Shaping a nanobody against quinol monooxygenase YgiN

How does one binder cover a site that mixes greasy rings with charges of both signs? On the quinol monooxygenase YgiN from Pseudonocardia endophytica, this site spans helices, strands and loops, and presents phenylalanines alongside an aspartate, arginines and exposed backbone. A binder must cover the nonpolar surface without stranding polar groups that have given up their water. Nothing here has been tested at the bench: the structures and all effects on binding are a model's predictions.

The target sequence is: MVARYRTAPADADDVARLLVDYAPQVRDEPGCVSFVAARSPDDPASFVLLEHYRDQSAFDQHVNSEHYAAVARDKIRPLLTERAVEFYDTVE

The starting nanobody, 118 residues long, is: QVQLVETGGGLVQAGGSLRLSCATSGFISRYLVMGWYRQAPGKERELVASIFRFGSTNYADSVKGRFTISRDNAKNTISLEMNSLKPDDTAVYYCNIDDLNSVRTDNWGQGTQVTVSS

Numbering runs sequentially along each chain, without an antibody scheme. Changes are always in the nanobody, and each mutant is compared with the parent sequence, the best design up to that point.

What does F52K/S102D do to CDR2 and CDR3? The mutant ranks far lower, with no reliable binding pose. In the parent sequence, Phe52 rests on the target's Asp60, Val63 and Asn64, while the Ser102 backbone hydrogen-bonds to its Arg83. Trading a flat ring for a flexible, charged lysine could spoil that packing, though either change may contribute.

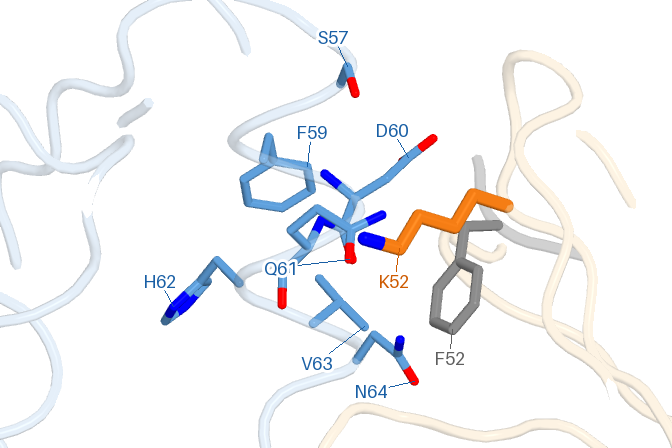
F52K overlaid on the earlier design's pose near Asp60, Val63 and Asn64, with the old side chain gray, the new one orange and target residues blue. Only one of the repeated predictions is pictured each time, with dashes for its possible hydrogen bonds; a bond that most other predictions lack is treated as absent in the text.

How do the smaller side chains of L32A/F54L fare? They rank far lower, and the model cannot place the nanobody with confidence. Leu32 in CDR1 and Phe54 in CDR2 both cover the target's Phe59 and Phe87, so shrinking them together probably leaves that aromatic patch poorly filled.

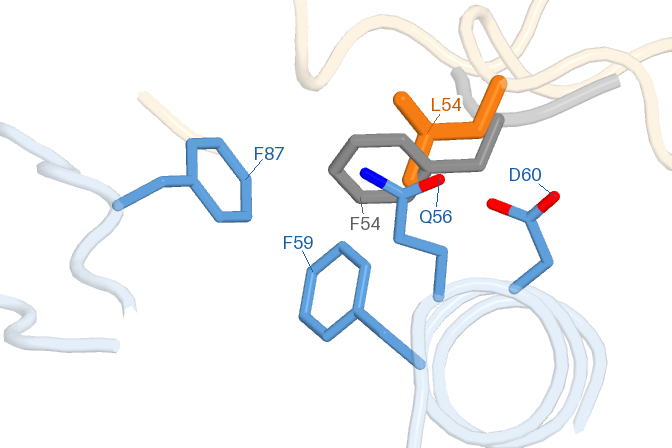
F54L overlaid on the earlier design's pose, with target Gln56, Phe59, Asp60 and Phe87.

What about two tryptophans in CDR3, L100W/R104W? This pair ranks lower. Trp100 meets the target's Val85 and Phe87 just as leucine does, and position 104 still only grazes its Arg77. The bulk gains no new partners, and the nanobody's Asn101 loses its hydrogen bond to the target's Val85 backbone.

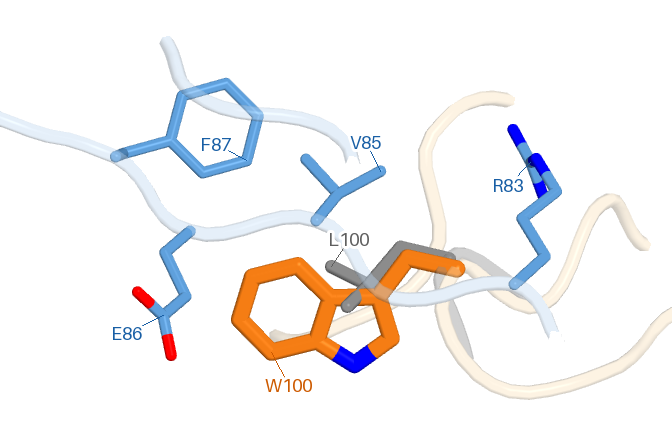
L100W beside target Val85 and Phe87.

How does a larger ring in CDR2, F52W, compare? It ranks lower. Trp52 lies on the same target residues as Phe52, and the nanobody's Leu32 even gains packing on the target's Val63 and Tyr68. The contacts do not explain the drop.

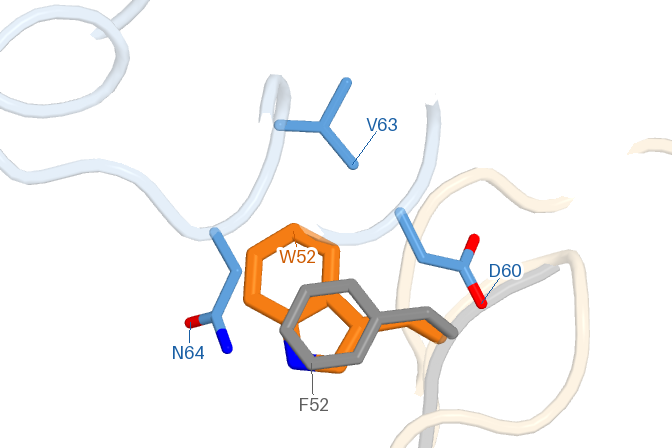
F52W against target Asp60, Val63 and Asn64.

What happens when D98I/S102D moves a negative charge along CDR3? The rank falls. Asp98 forms salt bridges with the target's Arg77 and Arg83 and a hydrogen bond with its Tyr68, none of which isoleucine can make. Backbone bonding at position 102 shifts from Arg83 to Arg77, and the nanobody's Asp99 loses its backbone bond to Arg83. The relocated charge appears to be no substitute.

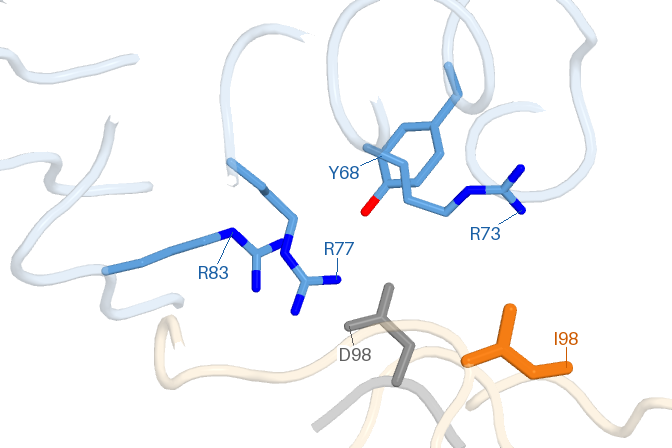
D98I among target Tyr68, Arg73, Arg77 and Arg83.

What comes of R53I in CDR2? The mutant ranks higher and becomes the parent sequence. Arg53 packs only on the target's Phe87, whereas Ile53 reaches Phe59 as well. A compact, branched hydrocarbon plausibly suits these rings better than a long chain with a charged tip.

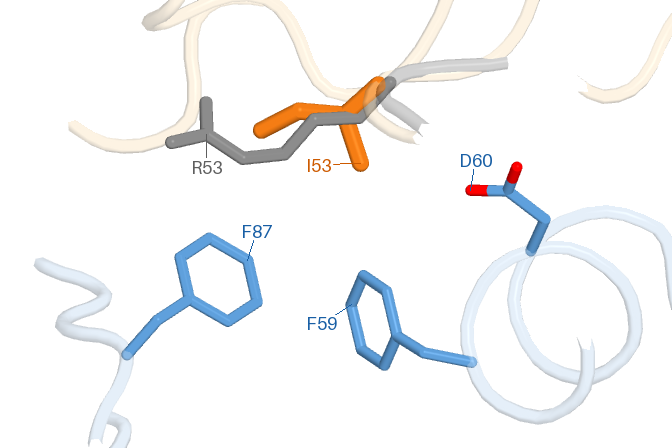
R53I beside target Phe59 and Phe87.

And an aromatic at the same position, I53F? It ranks lower. Phe53 keeps the target's Phe87 but loses Phe59, which suggests that shape matters as well as greasiness. CDR3 also rearranges its backbone bonds, partly toward the target's Arg77, and its Asp98 loses the salt bridge to Arg83.

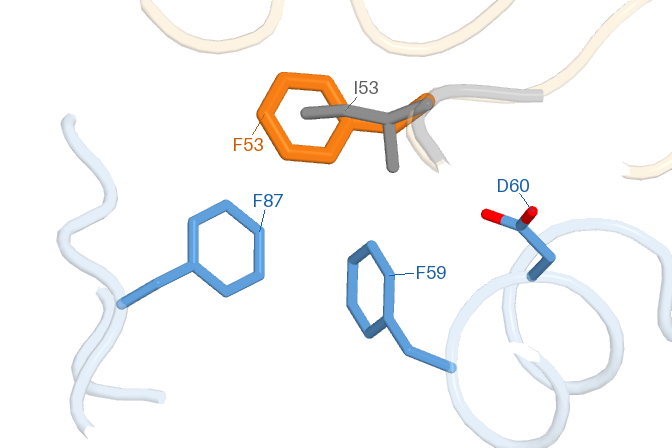
I53F near target Phe59 and Phe87.

Where does F54L/R104V stand? Far lower, without a dependable pose. Arg104 in CDR3 merely brushes the target's Arg77, while Phe54 packs on its Gln56, Phe59, Asp60 and Phe87. The missing ring is the likelier cause, although this pair cannot establish that.

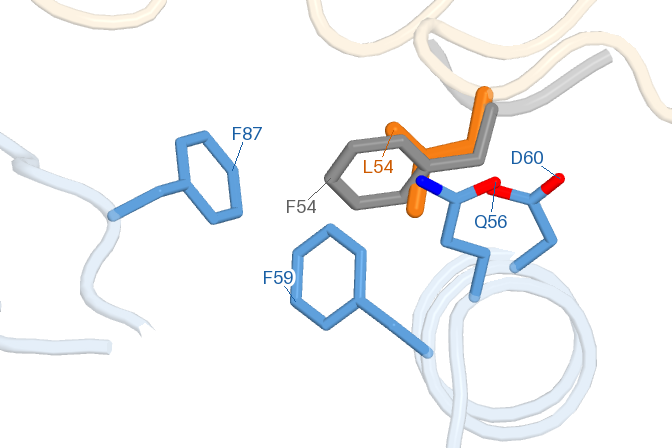
F54L with target Gln56, Phe59, Asp60 and Phe87.

What does the polar change F54Q do alone? It too ranks far lower and yields no convincing pose. This time the loss belongs to position 54 itself. A flexible amide presumably cannot replace a broad, nonpolar face against the target's phenylalanines.

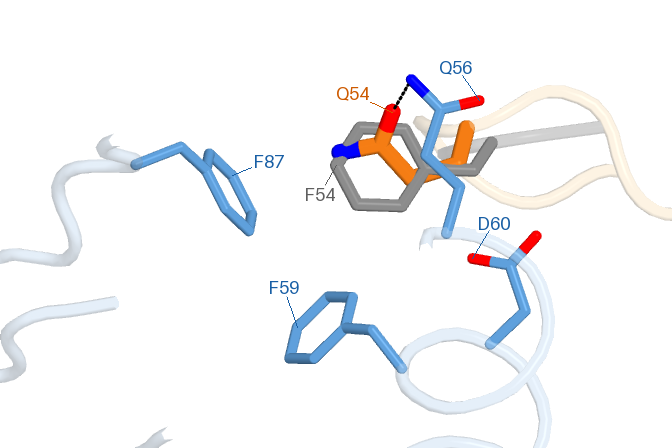
F54Q beside target Gln56, Phe59, Asp60 and Phe87.

How does L32A/R104L turn out? It ranks below the parent sequence. Leu32 rests on the target's Phe59, but alanine makes no lasting contact, and position 104 stays peripheral. The nanobody's Tyr31 gains packing on the target's Val85 and Phe87. Ile53 gains a backbone bond to the target's Asp60 but leaves both phenylalanines, and Asp98 loses Arg83. Leucine at 32 may therefore help seat its neighbours.

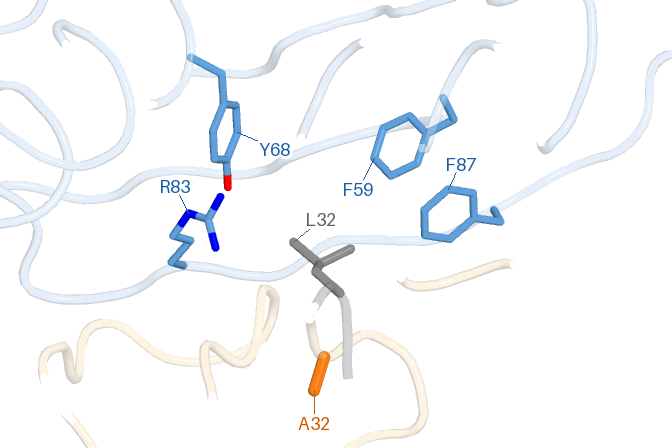
L32A with target Phe59, Tyr68, Arg83 and Phe87.

What follows from I53R/N58E, both in CDR2? A lower rank. Glu58 packs on and hydrogen-bonds to the target's Asn64, which Asn58 hardly reaches. The restored Arg53, however, gives up the target's Phe59, in keeping with the earlier preference for isoleucine, and the nanobody's Val103 loses its packing on Arg83.

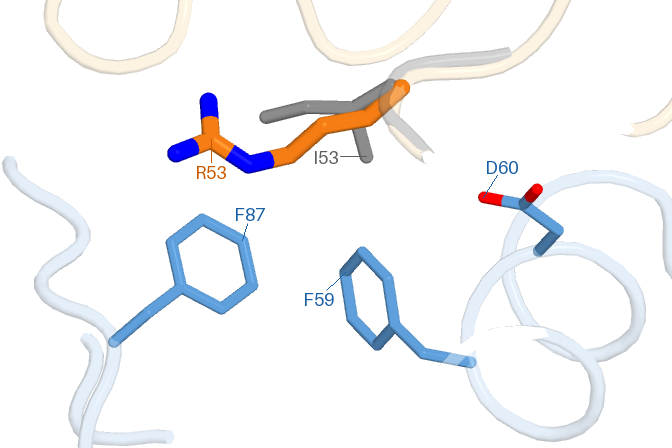
I53R near target Phe59 and Phe87.

How does F54L/D98T compare? It ranks far lower, with no trustworthy pose. The mutant removes both the ring on the target's aromatic patch and the carboxylate that pairs with its Arg77 and Arg83. Their shares cannot be separated, but each mutant lacking Phe54 has lost its pose.

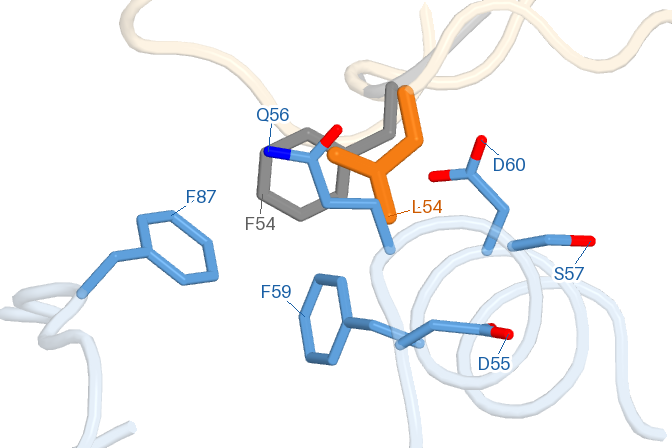
F54L overlaid on the earlier design's pose, near target Gln56, Phe59, Asp60 and Phe87.

What does S56Y/L100A bring to CDR2 and CDR3? It ranks higher, and both changes are carried forward. Tyr56 gives up serine's side-chain hydrogen bond to the target's Asp60, keeps the backbone bond and extends packing to Gln61. Ala100 still touches the target's Val85, so a methyl seems sufficient there. The nanobody's Leu32 also picks up the target's Phe87, and Asp98 its Tyr68, although Val103 loses Arg83. Neither change can take sole credit.

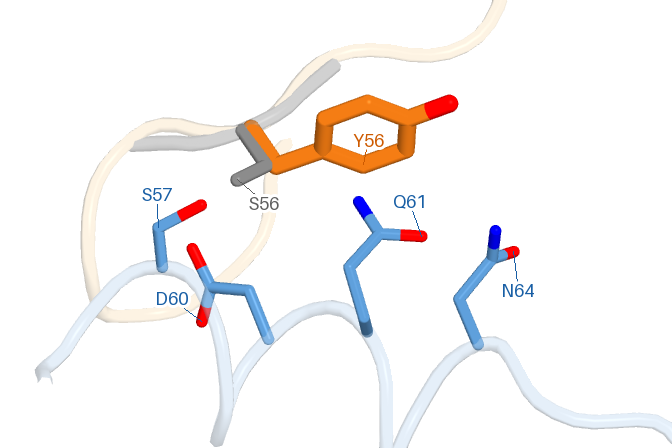
S56Y beside target Asp60 and Gln61.

What of V33F/N101D, in CDR1 and CDR3? This mutant ranks higher and takes over as the parent sequence. Phe33, like valine, only skims the target's Val63. Asp101 loses asparagine's packing on the target's Ala84 and its hydrogen bond to the Val85 backbone, but the nanobody's Ala100 now bonds to Val85 backbone to backbone. That pairing may fit the strand better, though the two changes are not separated.

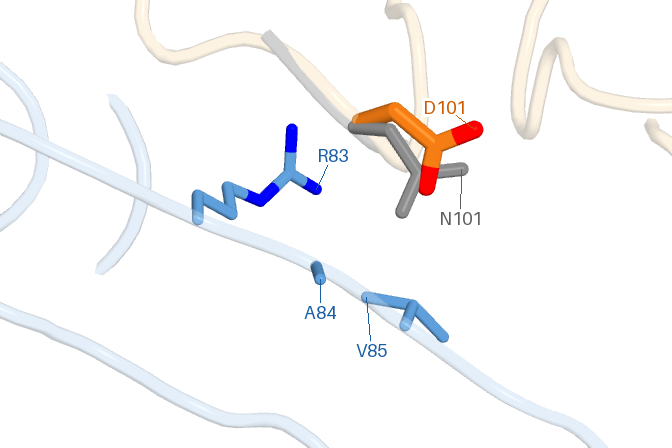
N101D alongside target Arg83, Ala84 and Val85.

How do the bulkier side chains of G55K/D99W fare? The rank drops sharply. Both positions keep their backbone bonds, 55 to the target's Asp60 and 99 to its Arg83. Yet Ala100 loses its packing and backbone pairing with the target's Val85, which bonds to Asp101 instead. Losing glycine's flexibility or crowding CDR3 could be responsible.

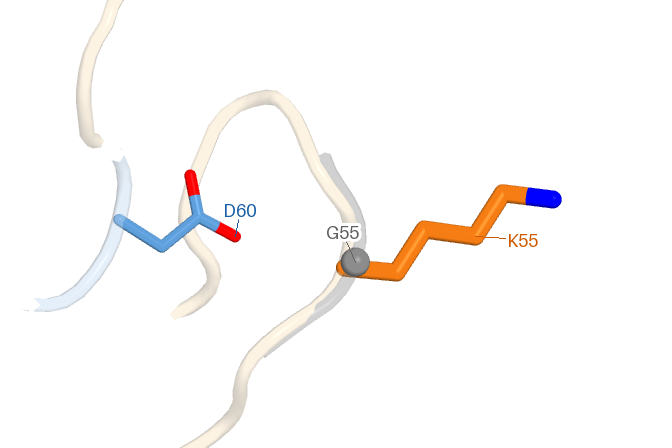
G55K beside target Asp60.

What does a positive charge in CDR2, N58R, do? The rank is essentially unchanged, and the parent sequence keeps Asn58. Arginine adds a hydrogen bond to the target's Asn64, but at the edge of an interface such a bond may do little more than replace one with water.

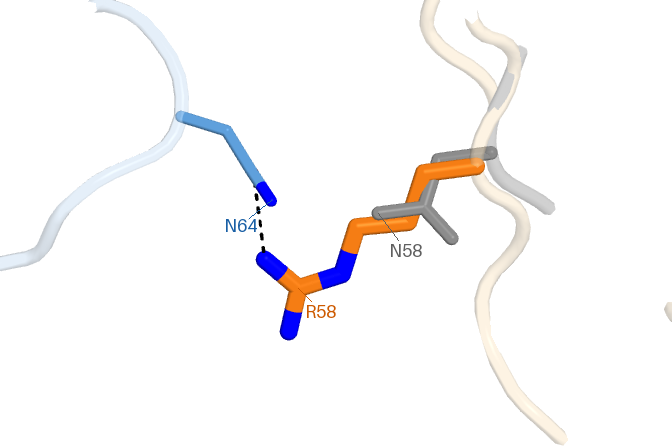
N58R beside target Asn64.

Where does Y31F/D101N land? It ranks lower. Neither ring at CDR1 position 31 holds a steady contact. Asn101 regains its hydrogen bond to the target's Val85 backbone, while the nanobody's Arg30 and Ala100 lose theirs. This again suggests that the Ala100 pairing is the preferred arrangement, though the missing tyrosine hydroxyl could also matter.

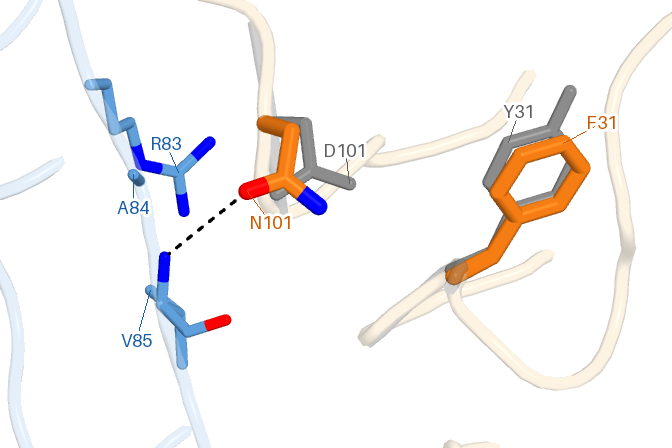
D101N and Y31F, with target Arg83, Ala84 and Val85.

What is the effect of Y56Q/S102I? The mutant ranks far lower, and its placement becomes uncertain. It removes the ring lying on the target's Asp60 and Gln61, and puts a branched side chain where the CDR3 backbone bonds to the target's Arg83. Either could unsettle the fit.

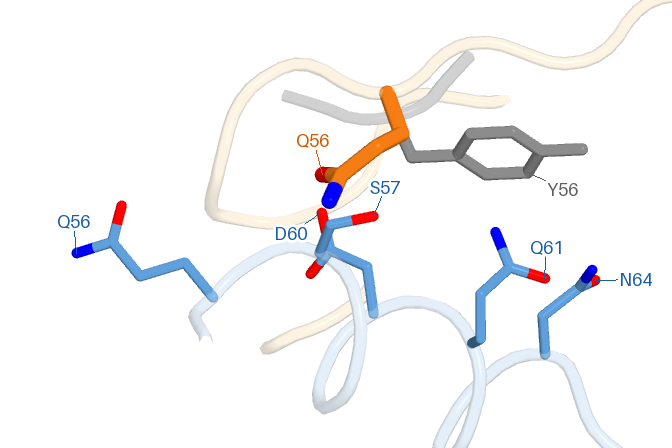
Y56Q overlaid on the earlier design's pose, near target Asp60 and Gln61.

How does Y56W/V103L compare? It ranks far lower. Trp56 keeps the target's Asp60 but trades Gln61 for Asn64. In CDR3, Leu103 keeps the target's Leu80 and Arg83 but exchanges Arg77 and Glu82 for Thr81. Ala100 again loses both its contacts with the target's Val85, so the extra bulk may push the loop off the strand.

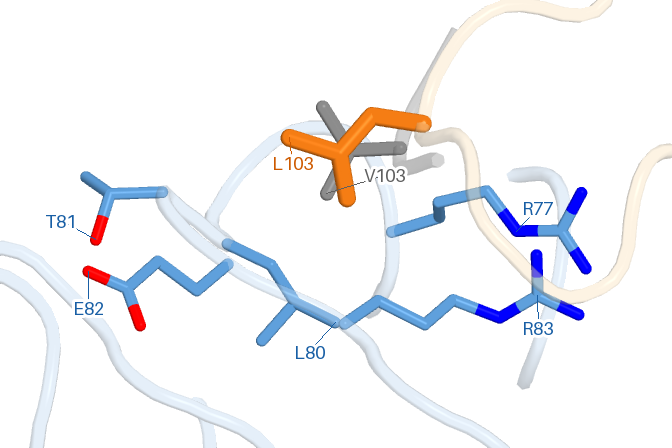
V103L among target Arg77, Leu80, Thr81, Glu82 and Arg83.

The best design overall carries V33F/R53I/S56Y/L100A/N101D. It ranks far higher than the start, and its interface is predicted with confidence.

Its sequence is: QVQLVETGGGLVQAGGSLRLSCATSGFISRYLFMGWYRQAPGKERELVASIFIFGYTNYADSVKGRFTISRDNAKNTISLEMNSLKPDDTAVYYCNIDDADSVRTDNWGQGTQVTVSS

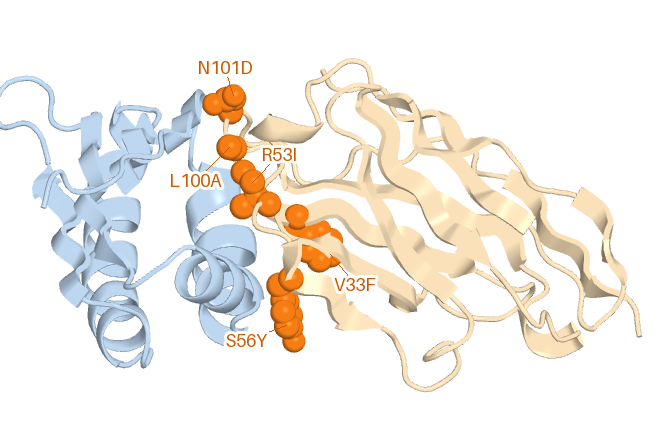
The final complex, with the target pale blue, the nanobody pale orange and side chains that differ from the start as orange spheres.

So what does this target want from a binder? The predictions favor a closely fitted nonpolar cover for its Phe59 and Phe87, made of the nanobody's Leu32, Ile53 and especially Phe54. Along the helix bearing the target's Asp60, they favor phenylalanine at 52, glycine at 55 and tyrosine at 56, with the backbone of positions 54 to 56 bonding to that aspartate. CDR3 does best with a carboxylate at 98 for the target's Arg77, Arg83 and Tyr68. Its Asp99, Ala100 and Ser102 offer backbone bonds to the strand at Arg83 and Val85, with aspartate at 101 and a compact valine at 103. Several of these preferences rest on paired changes and are less certain.

The predictions disfavor losing the ring at 54, the charge at 98 or the backbone pairing with the target's Val85. Tryptophan lowers the rank in every mutant that introduces it, and an extra hydrogen bond from position 58 brings no clear predicted gain.